# Side-chain swaps in a nanobody designed against 5141_t:CDS:1

The target is 5141_t:CDS:1 from Ambispora, possibly a single domain of that protein.

Target sequence: MTVLVKNTQRFLPIPKTLKRDLEKLLTLARFPDWDLGVHLAGNRYIRHLNNRYRNKAKPTDILSFPFTTVFSVFFFNALSPGILPHPETPDFRNLGDLVISVEYVKHWCKKHDQKFQKRLPVLCVHGICHLLGYDHETDVEWEEMKLREEEILDRFWAWKYN

Starting nanobody, numbered sequentially along the chain: QVQLQESGGGLVQAGGSLRLSCAASGNIENMDARGWYRQAPGKEREFVAGIFLLSTEYADSVKGRFTISRDNAKNTVYLQMNSLKPEDTAVYYCAAADMKTKKRYWGQGTQVTVSS

Modelled complex:
Amino acid sequence: MTVLVKNTQRFLPIPKTLKRDLEKLLTLARFPDWDLGVHLAGNRYIRHLNNRYRNKAKPTDILSFPFTTVFSVFFFNALSPGILPHPETPDFRNLGDLVISVEYVKHWCKKHDQKFQKRLPVLCVHGICHLLGYDHETDVEWEEMKLREEEILDRFWAWKYN
Amino acid sequence: QVQLQESGGGLVQAGGSLRLSCAASGNIENMDARGWYRQAPGKEREFVAGIFLLSTEYADSVKGRFTISRDNAKNTVYLQMNSLKPEDTAVYYCAAADMKTKKRYWGQGTQVTVSS
């Protein structure tokens, strides 16, 4: 299992528990021991990616890059949302990458009077659900994703603070 | 247009190591997905390793022996090949992929020969 955290920003100190927390989130999402990359960056970098891959020349809080997207470039086989290659196929035990603009999230937290440490797991769960193929283009997809996120987060907060 | 240039191939004894490099230039805005393929005589070209952002993947035959890495400042991707075996003998091709169109682009290839 490899949760890789890369930090290239100085807007906020990053919680020392982040890697452990991400490993717990993956376990609660039913993907223990899967690889996940998390890049903590600023607005300039995430805007560049958002423009390059989403045609949106603006910063955002988080972008998700599913490994299945990379896999389809190198291999063939798209899978249904929420269904990844079976765990006994180790060649596909990689969820992909999350890129988070700490700069963006810092300003959002200030505006909404929320703590960064409380917001970050929410964004990570949201990102993980996107890596698993959940979407929110329809009302049904939105409700499925929201339910899954709430399940994971409720158990995470119980674990972390109880 | 994307240009990919491999270097670092050669002849090496079994158990040895080589490091391949692939410099990218030209119109590379969507080419963050990079990889290595190889083709032995009489065989089809096969995937060796790939990298996108922080994610890496390897063919089973090279896991634990080969490591892909990148230097974004130089637009260069590396393949460190350790514990080489004669069956690793092939032409190694650097690849880049357009993440929007899914089209792959190839370098000219570099020969790796592993002698017994």
């Amino acid at each position: 299992m490899t949760v890789l955290v890369k930090n290239t920003q100085r807007f906020l100190p990053i919680p020392k528990t982040l890697k452990r927390d991400l490993e717990k989130l993956l376990t609660l999402a039913r993907f223990p021991d899967w690889d996940l990359g998390v890049h903590l960056a600023g607005n300039r970098y995430i805007r560049h990616l958002n423009n390059r891959y989403r045609n949106k020349a603006k910063p955002t809080d988080i972008l998700s890059f599913p490994f299945t997207t990379v896999f389809s470039v190198f291999f063939f086989n798209a899978l249904s949302p929420g269904i990844l290659p079976h765990p006994e196929t180790p060649d596909f035990r990689n969820l992909g990458d999350l890129v988070i603009s700490v700069e963006y999230v810092k300003h959002w937290c200030k505006k909404h009077d929320q703590k960064f440490q409380k917001r970050l797991p929410v964004l990570c769960v949201h990102g993980i659900c996107h890596l698993l193929g959940y979407d929110h283009e329809t009302d049904v997809e939105w409700e499925e994703m929201k339910l899954r996120e709430e399940e994971i987060l409720d158990r995470f907060w119980a674990w972390k603070y109880n | 247009q994307v240009q990919l240039q491999e270097s670092g191939g050669g002849l090496v004894q079994a158990g040895g190591s080589l490091r391949l490099s692939c410099a990218a230039s030209g119109n590379i805005e969507n080419m963050d997905a990079r990889g290595w393929y190889r083709q032995a005589p009489g065989k089809e070209r096969e995937f060796v390793a790939g990298i996108f952002l922080l994610s890496t993947e390897y063919a089973d035959s090279v896991k634990g022996r080969f490591t892909i890495s990148r230097d974004n400042a130089k637009n260069t991707v590396y393949l460190q090949m350790n514990s080489l075996k004669p069956e690793d003998t092939a032409v190694y091709y650097c690849a880049a992929a357009d993440m929007k169109t899914k089209k792959r682009y190839w370098g000219q290839g570099t020969q790796v020969t592993v002698s017994s």

All structures, and every gain, loss or tie described here, are computed predictions rather than measurements.

## CDR2 and the neighbouring loops

Trial 1 scores the binder swaps F52→Y and L54→Y together, and the predicted verdict is a loss. In the starting design, binder F52 rests against target Y53, F65 and V70. Binder L54 lies over target L4, K6 and G37 to H39, with a backbone hydrogen bond to D97. The variant cannot be placed reliably, so its contacts are unknown. Both swaps add a hydroxyl that may be costly to bury, and L54→Y adds bulk, but their effects cannot be separated. The starting design remains the parent.

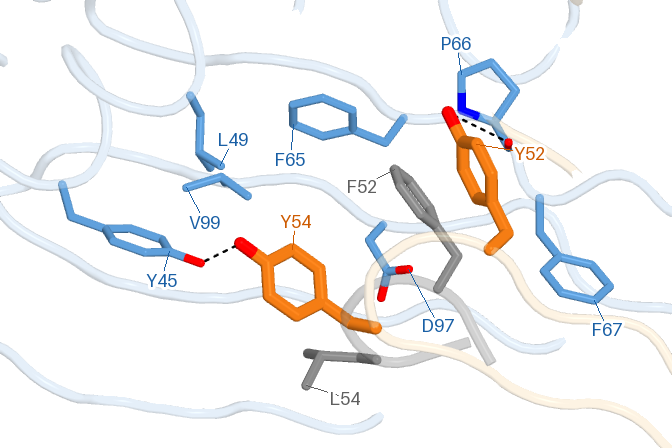
Binder L54→Y and F52→Y near target F65, F67, D97 and V99, with old side chains in gray, new ones in orange and target residues in blue. The close-ups each come from a single predicted structure, whose polar contacts are dashed; the text follows the consensus of the predictions, so the two can differ.

For the E57→L variant of trial 2, the interface is predicted to bind better. The binder's glutamate touches only target F67, whereas leucine reaches F67, F71, F75, D91 and F92. A hydrophobic side chain probably suits this cluster of phenylalanines better than a carboxylate, which must shed water to enter it. Although binder L54 loses touch with target H39, this variant becomes the parent.

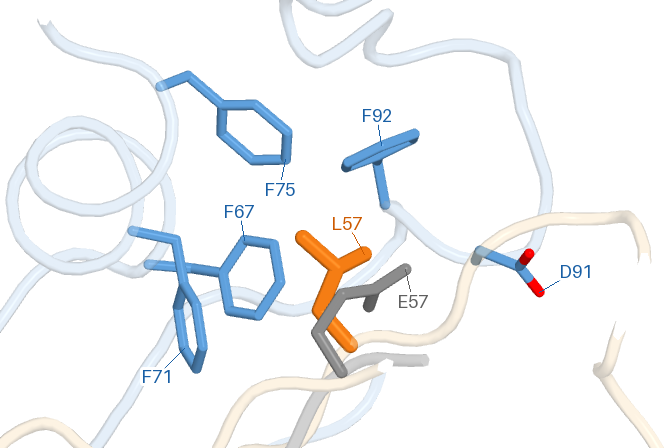
Binder E57→L with target F67, F71, F75, D91 and F92.

Should trial 3's F52→Y and R104→W be adopted, the target is expected to be held much more weakly. In the parent, binder F52 sits among target Y53, F65, V70 and F71, while binder R104 in CDR3 hydrogen-bonds to target N77 and the backbone of F74. Again no dependable pose emerges. F52→Y is common to trials 1 and 3, which suggests that its hydroxyl fits poorly in a largely nonpolar site, though it is never tested alone. Neither swap is kept.

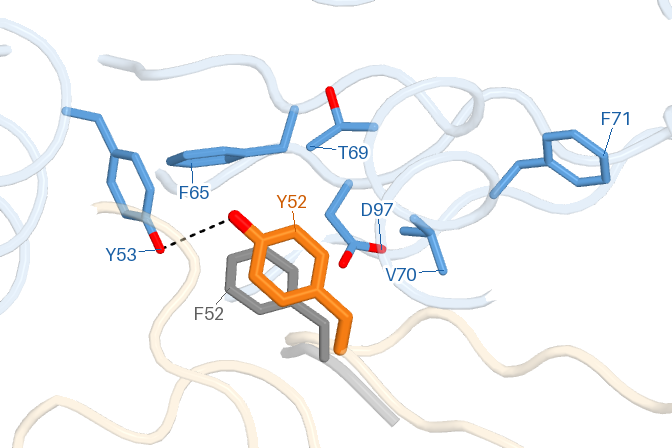
Binder F52→Y with target Y53, F65, V70 and F71.

In trial 4, our model estimates that D32→Y with L53→I greatly diminishes binding. The parent's D32, in CDR1, lies against target Y53 and hydrogen-bonds to it, and the parent's L53 contacts target F65 and D97. The variant's position is too uncertain for contacts to be read. A bulky ring in place of a short acid could be disruptive, as could isoleucine's branch close to the backbone. This trial cannot distinguish them, and the parent stands.

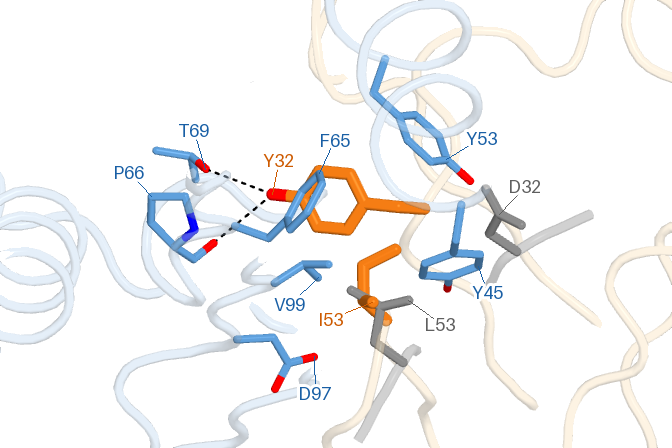
Binder L53→I and D32→Y near target Y45, Y53, F65 and D97.

Trial 5 scores K100→R in CDR3, with a predicted verdict of neutral. The binder's lysine lies against target R52, placing two positive charges close together. Arginine retains the charge and only grazes target R52 and N55. Easing the repulsion may offset the lost contact, and lysine stays.

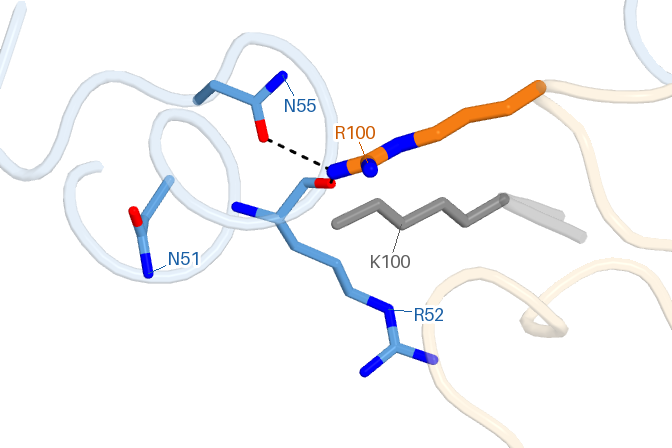
Binder K100→R with target N51, R52 and N55.

For the L54→Q variant of trial 6, the interface is computed to bind worse. The binder's leucine covers target K6, G37, V38 and D97, and its backbone hydrogen-bonds to D97. Glutamine keeps the K6 contact and finds a hydrogen bond to the backbone of V38, but gives up the rest. Binder L57 also slips from target F71 and F92, and binder K63 from target D91. The new polar bond apparently cannot replace leucine's fit against the target's strands, so the swap is dropped.

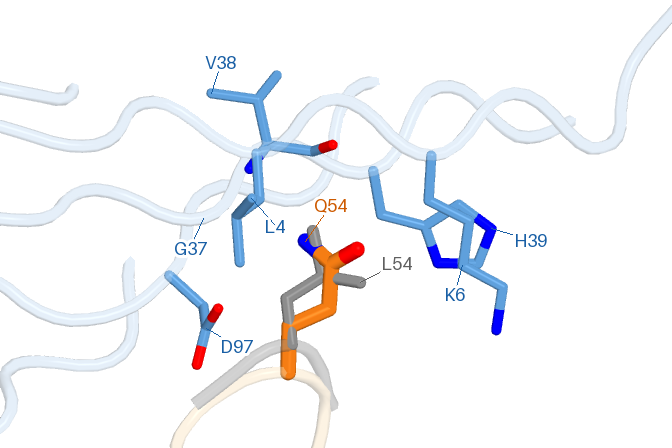
Binder L54→Q with target K6, G37, V38 and D97.

Should Y58→H be adopted in trial 7, the target is predicted to be held about equally tightly. Either ring on the binder merely brushes target D91, so the position likely contributes little. The parent keeps tyrosine.

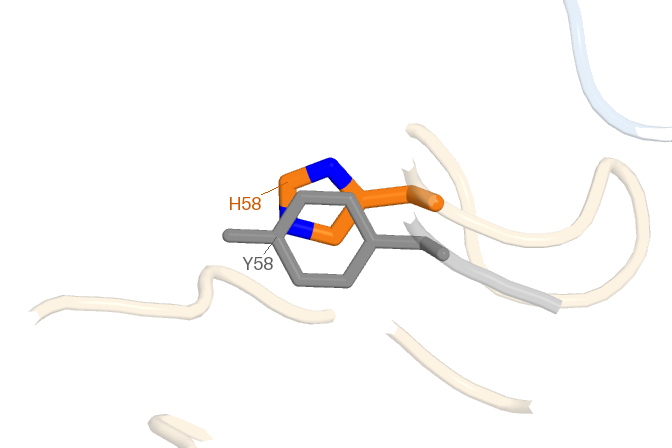
Binder Y58→H, with no target residue near enough to be drawn.

In trial 8, our model estimates that F52→P diminishes binding. The binder's phenylalanine spans target Y53, F65, V70 and F71, while proline reaches only V70 and F74. Binder S55 also loses target F67, and binder K63 loses target D91. Proline probably underfills the site and may constrain the loop's backbone. F52 is retained.

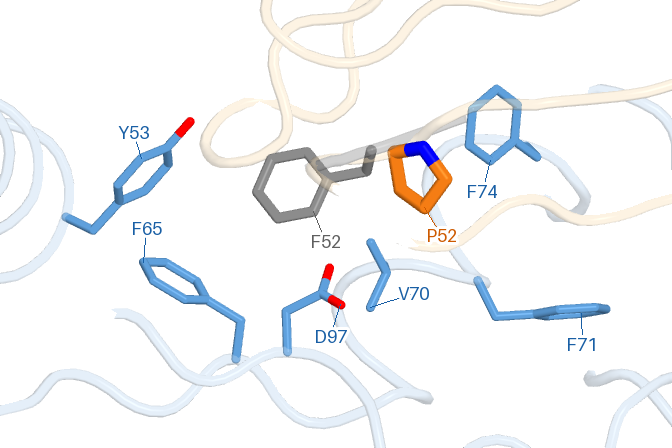
Binder F52→P with target Y53, F65, V70, F71 and F74.

## CDR3 and CDR1 along the target's helices

Trial 9 scores M99→L with R104→L, and the predicted verdict is a large gain. Leucine at binder position 99 meets the same target residues as methionine: Y53, V70 and V73. At binder position 104, arginine's hydrogen bonds to target N77 and the F74 backbone give way to nonpolar contact with F74, and elsewhere binder K63 loses touch with target D91. Covering F74 may be worth more than exposed hydrogen bonds, and leucine has less flexibility to lose than methionine. Neither swap can be credited alone, and both enter the parent.

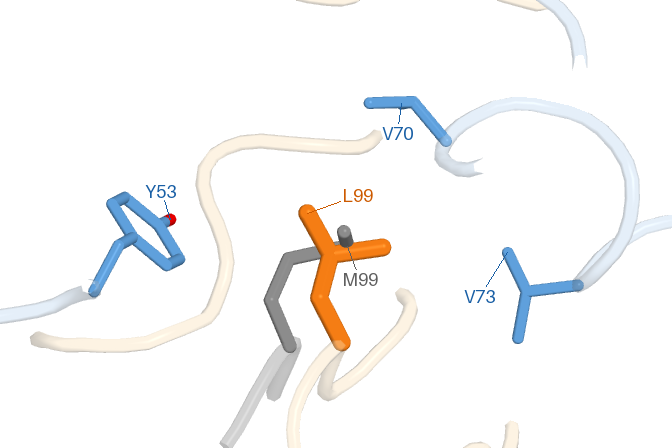
Binder M99→L with target Y53, V70 and V73.

For trial 10's variant, carrying E29→D and L99→M, the interface is expected to bind worse. Binder E29 makes only slight contact with target R52, whereas aspartate forms a salt bridge to it. The restored methionine keeps target Y53 and V70 but misses V73, which leucine reaches. The result is consistent with a preference for leucine at 99, although the aspartate could carry a cost of its own. Both swaps are discarded.

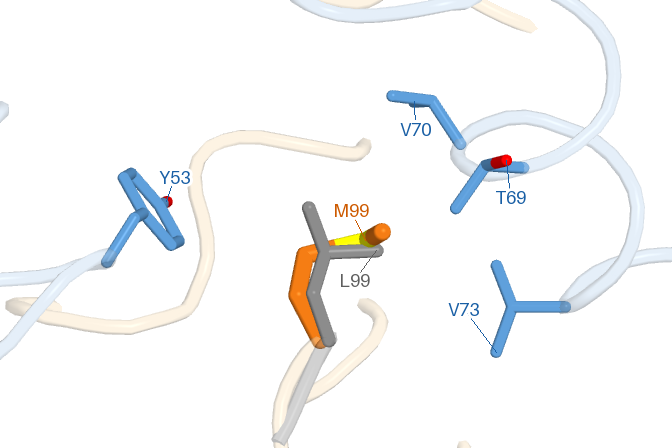
Binder L99→M with target Y53, V70 and V73.

Should trial 11's A33→L be adopted, the target is predicted to be held more tightly. The alanine, in the binder's CDR1, scarcely reaches target F74. Leucine extends to V70, F71, V73 and F74, and binder K102 gains contact with target V73. The larger side chain appears to fill vacant space against a hydrophobic helical face. This variant becomes the parent.

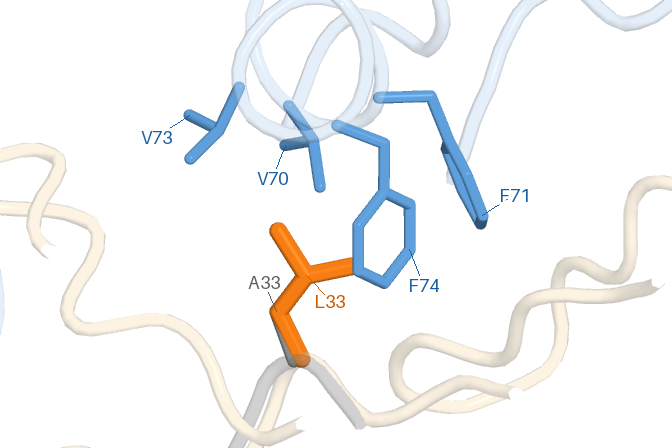
Binder A33→L with target V70, F71, V73 and F74.

In trial 12, our model estimates that K100→Q leaves binding essentially unchanged. In the current parent, the lysine hydrogen-bonds to target N55 and the backbone of R52. Glutamine keeps the backbone bond and trades N55 for another bond to R52, while binder D32 loses its salt bridge to that arginine. Together with trial 5, this suggests that the position tolerates several long polar side chains. Lysine stays.

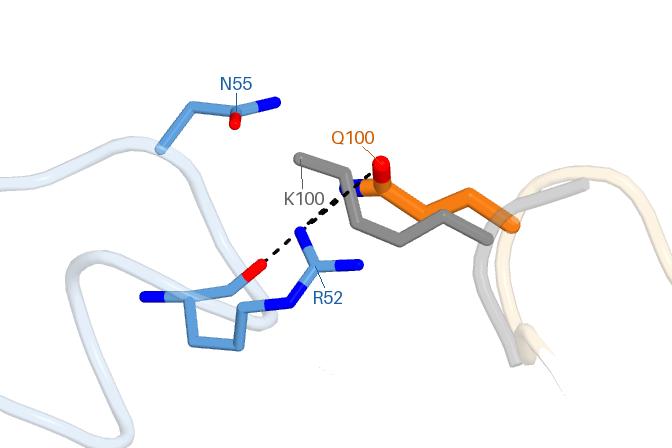
Binder K100→Q with target R52 and N55.

## The CDR2 and CDR1 surfaces

Trial 13 scores G50→F, and the predicted verdict is a loss. The binder's glycine is only marginally in contact with target F71 and F74, whereas phenylalanine presses against F67, V70, F71 and F74. Further contacts appear, from binder E46, S55 and L57 to target I83, N94 and P85 respectively. However, binder L33, F52 and S55 all lose target F71. The ring probably crowds a site that its neighbours already serve well, so G50 is retained.

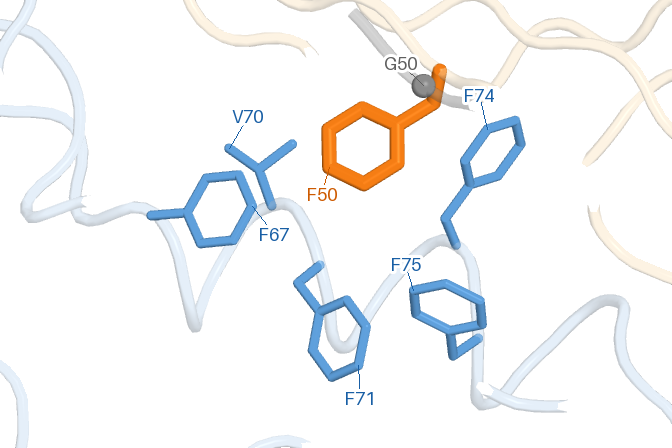
Binder G50→F with target F67, V70, F71 and F74.

For the D32→Y variant of trial 14, the interface is computed to bind far worse. The binder's aspartate forms a salt bridge with target R52 and a hydrogen bond with Y53. Tyrosine lies against target Y53 and F65 but makes neither bond, and the binder shifts on the target. Despite new contacts elsewhere, including binder F52 with target F67, binder L33 loses target F71 and V73, and binder Y37 loses its hydrogen bond to the target's F74 backbone. D32 thus appears to anchor the pose, and its replacement could suffice to explain trial 4. The swap is rejected.

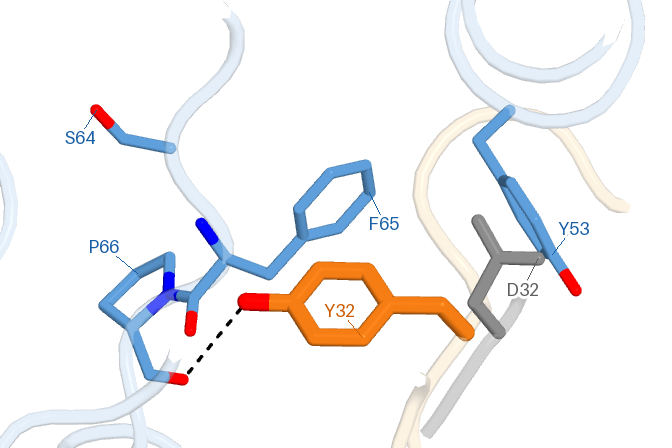
Binder D32→Y near target Y53, S64, F65 and P66, with the old binder laid onto the new pose.

Should T56→V be adopted in trial 15, the target is expected to be held about as tightly as before. The two binder side chains have similar shapes, and both only skim target F67, F71 and N94. Exchanging a hydroxyl for a methyl seems to matter little here, and the parent is unchanged.

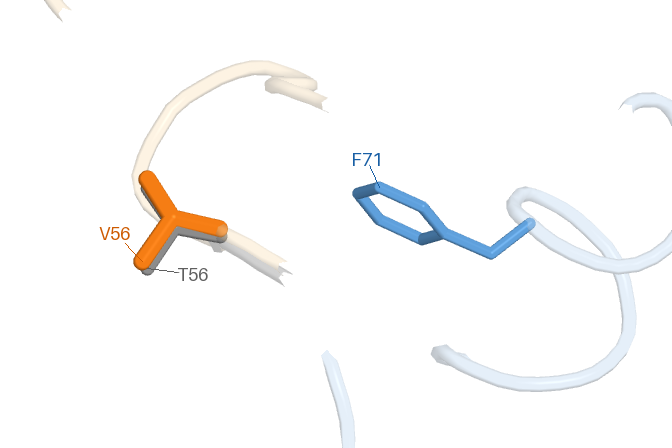
Binder T56→V beside target F71.

In trial 16, our model estimates that E29→Q with L53→F sharply diminishes binding. Binder E29 makes a backbone hydrogen bond to target R52, while glutamine has no stable contact. Phenylalanine at binder position 53 keeps target F65 and D97 and adds L49, and binder S55 gains a hydrogen bond to target N94. Yet binder D32 loses both its R52 salt bridge and its close fit against target Y53, and binder K102 leaves target V73. Either the lost charge or the added bulk could unsettle D32. Neither swap is kept.

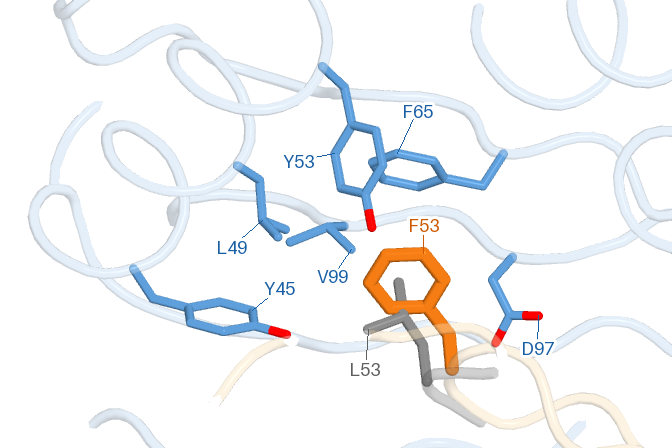
Binder L53→F with target L49, Y53, F65 and D97.

## The assembled interface

The best design is the trial 11 variant, which carries A33→L, E57→L, M99→L and R104→L. Its interface is modelled with confidence, and it is predicted to bind far better than the starting nanobody.

Final sequence: QVQLQESGGGLVQAGGSLRLSCAASGNIENMDLRGWYRQAPGKEREFVAGIFLLSTLYADSVKGRFTISRDNAKNTVYLQMNSLKPEDTAVYYCAAADLKTKKLYWGQGTQVTVSS

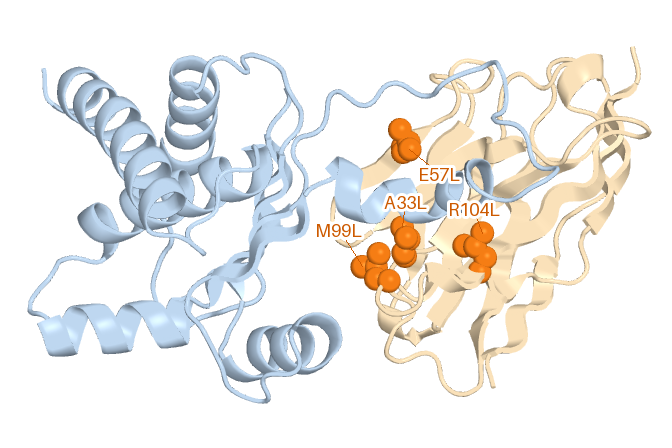
The whole final complex, with the target in pale blue, the binder in pale orange and side chains that differ from the start as orange spheres.

The predictions favor hydrophobic cover for the target's helical surface around F67, V70, F71, V73, F74 and F75. Leucine suits binder positions 33 and 57 individually, and 99 and 104 as a pair. These work alongside binder F52 and the framework rings Y37 and F47. Against the target's strands, the predictions favor leucine at binder position 54, and neither variant replacing binder L53 supports a change there.

The main polar requirement appears to be a short acid at binder position 32, paired with target R52 and Y53. Binder positions 56, 58 and 100 tolerate the modest changes tried. The predictions argue against tyrosine at 32, a large ring at 50, proline at 52 and glutamine at 54, and less certainly against tyrosine at 52. They favor added bulk where it fills empty space, and disfavor it where it displaces neighbouring side chains or loosens the D32 anchor.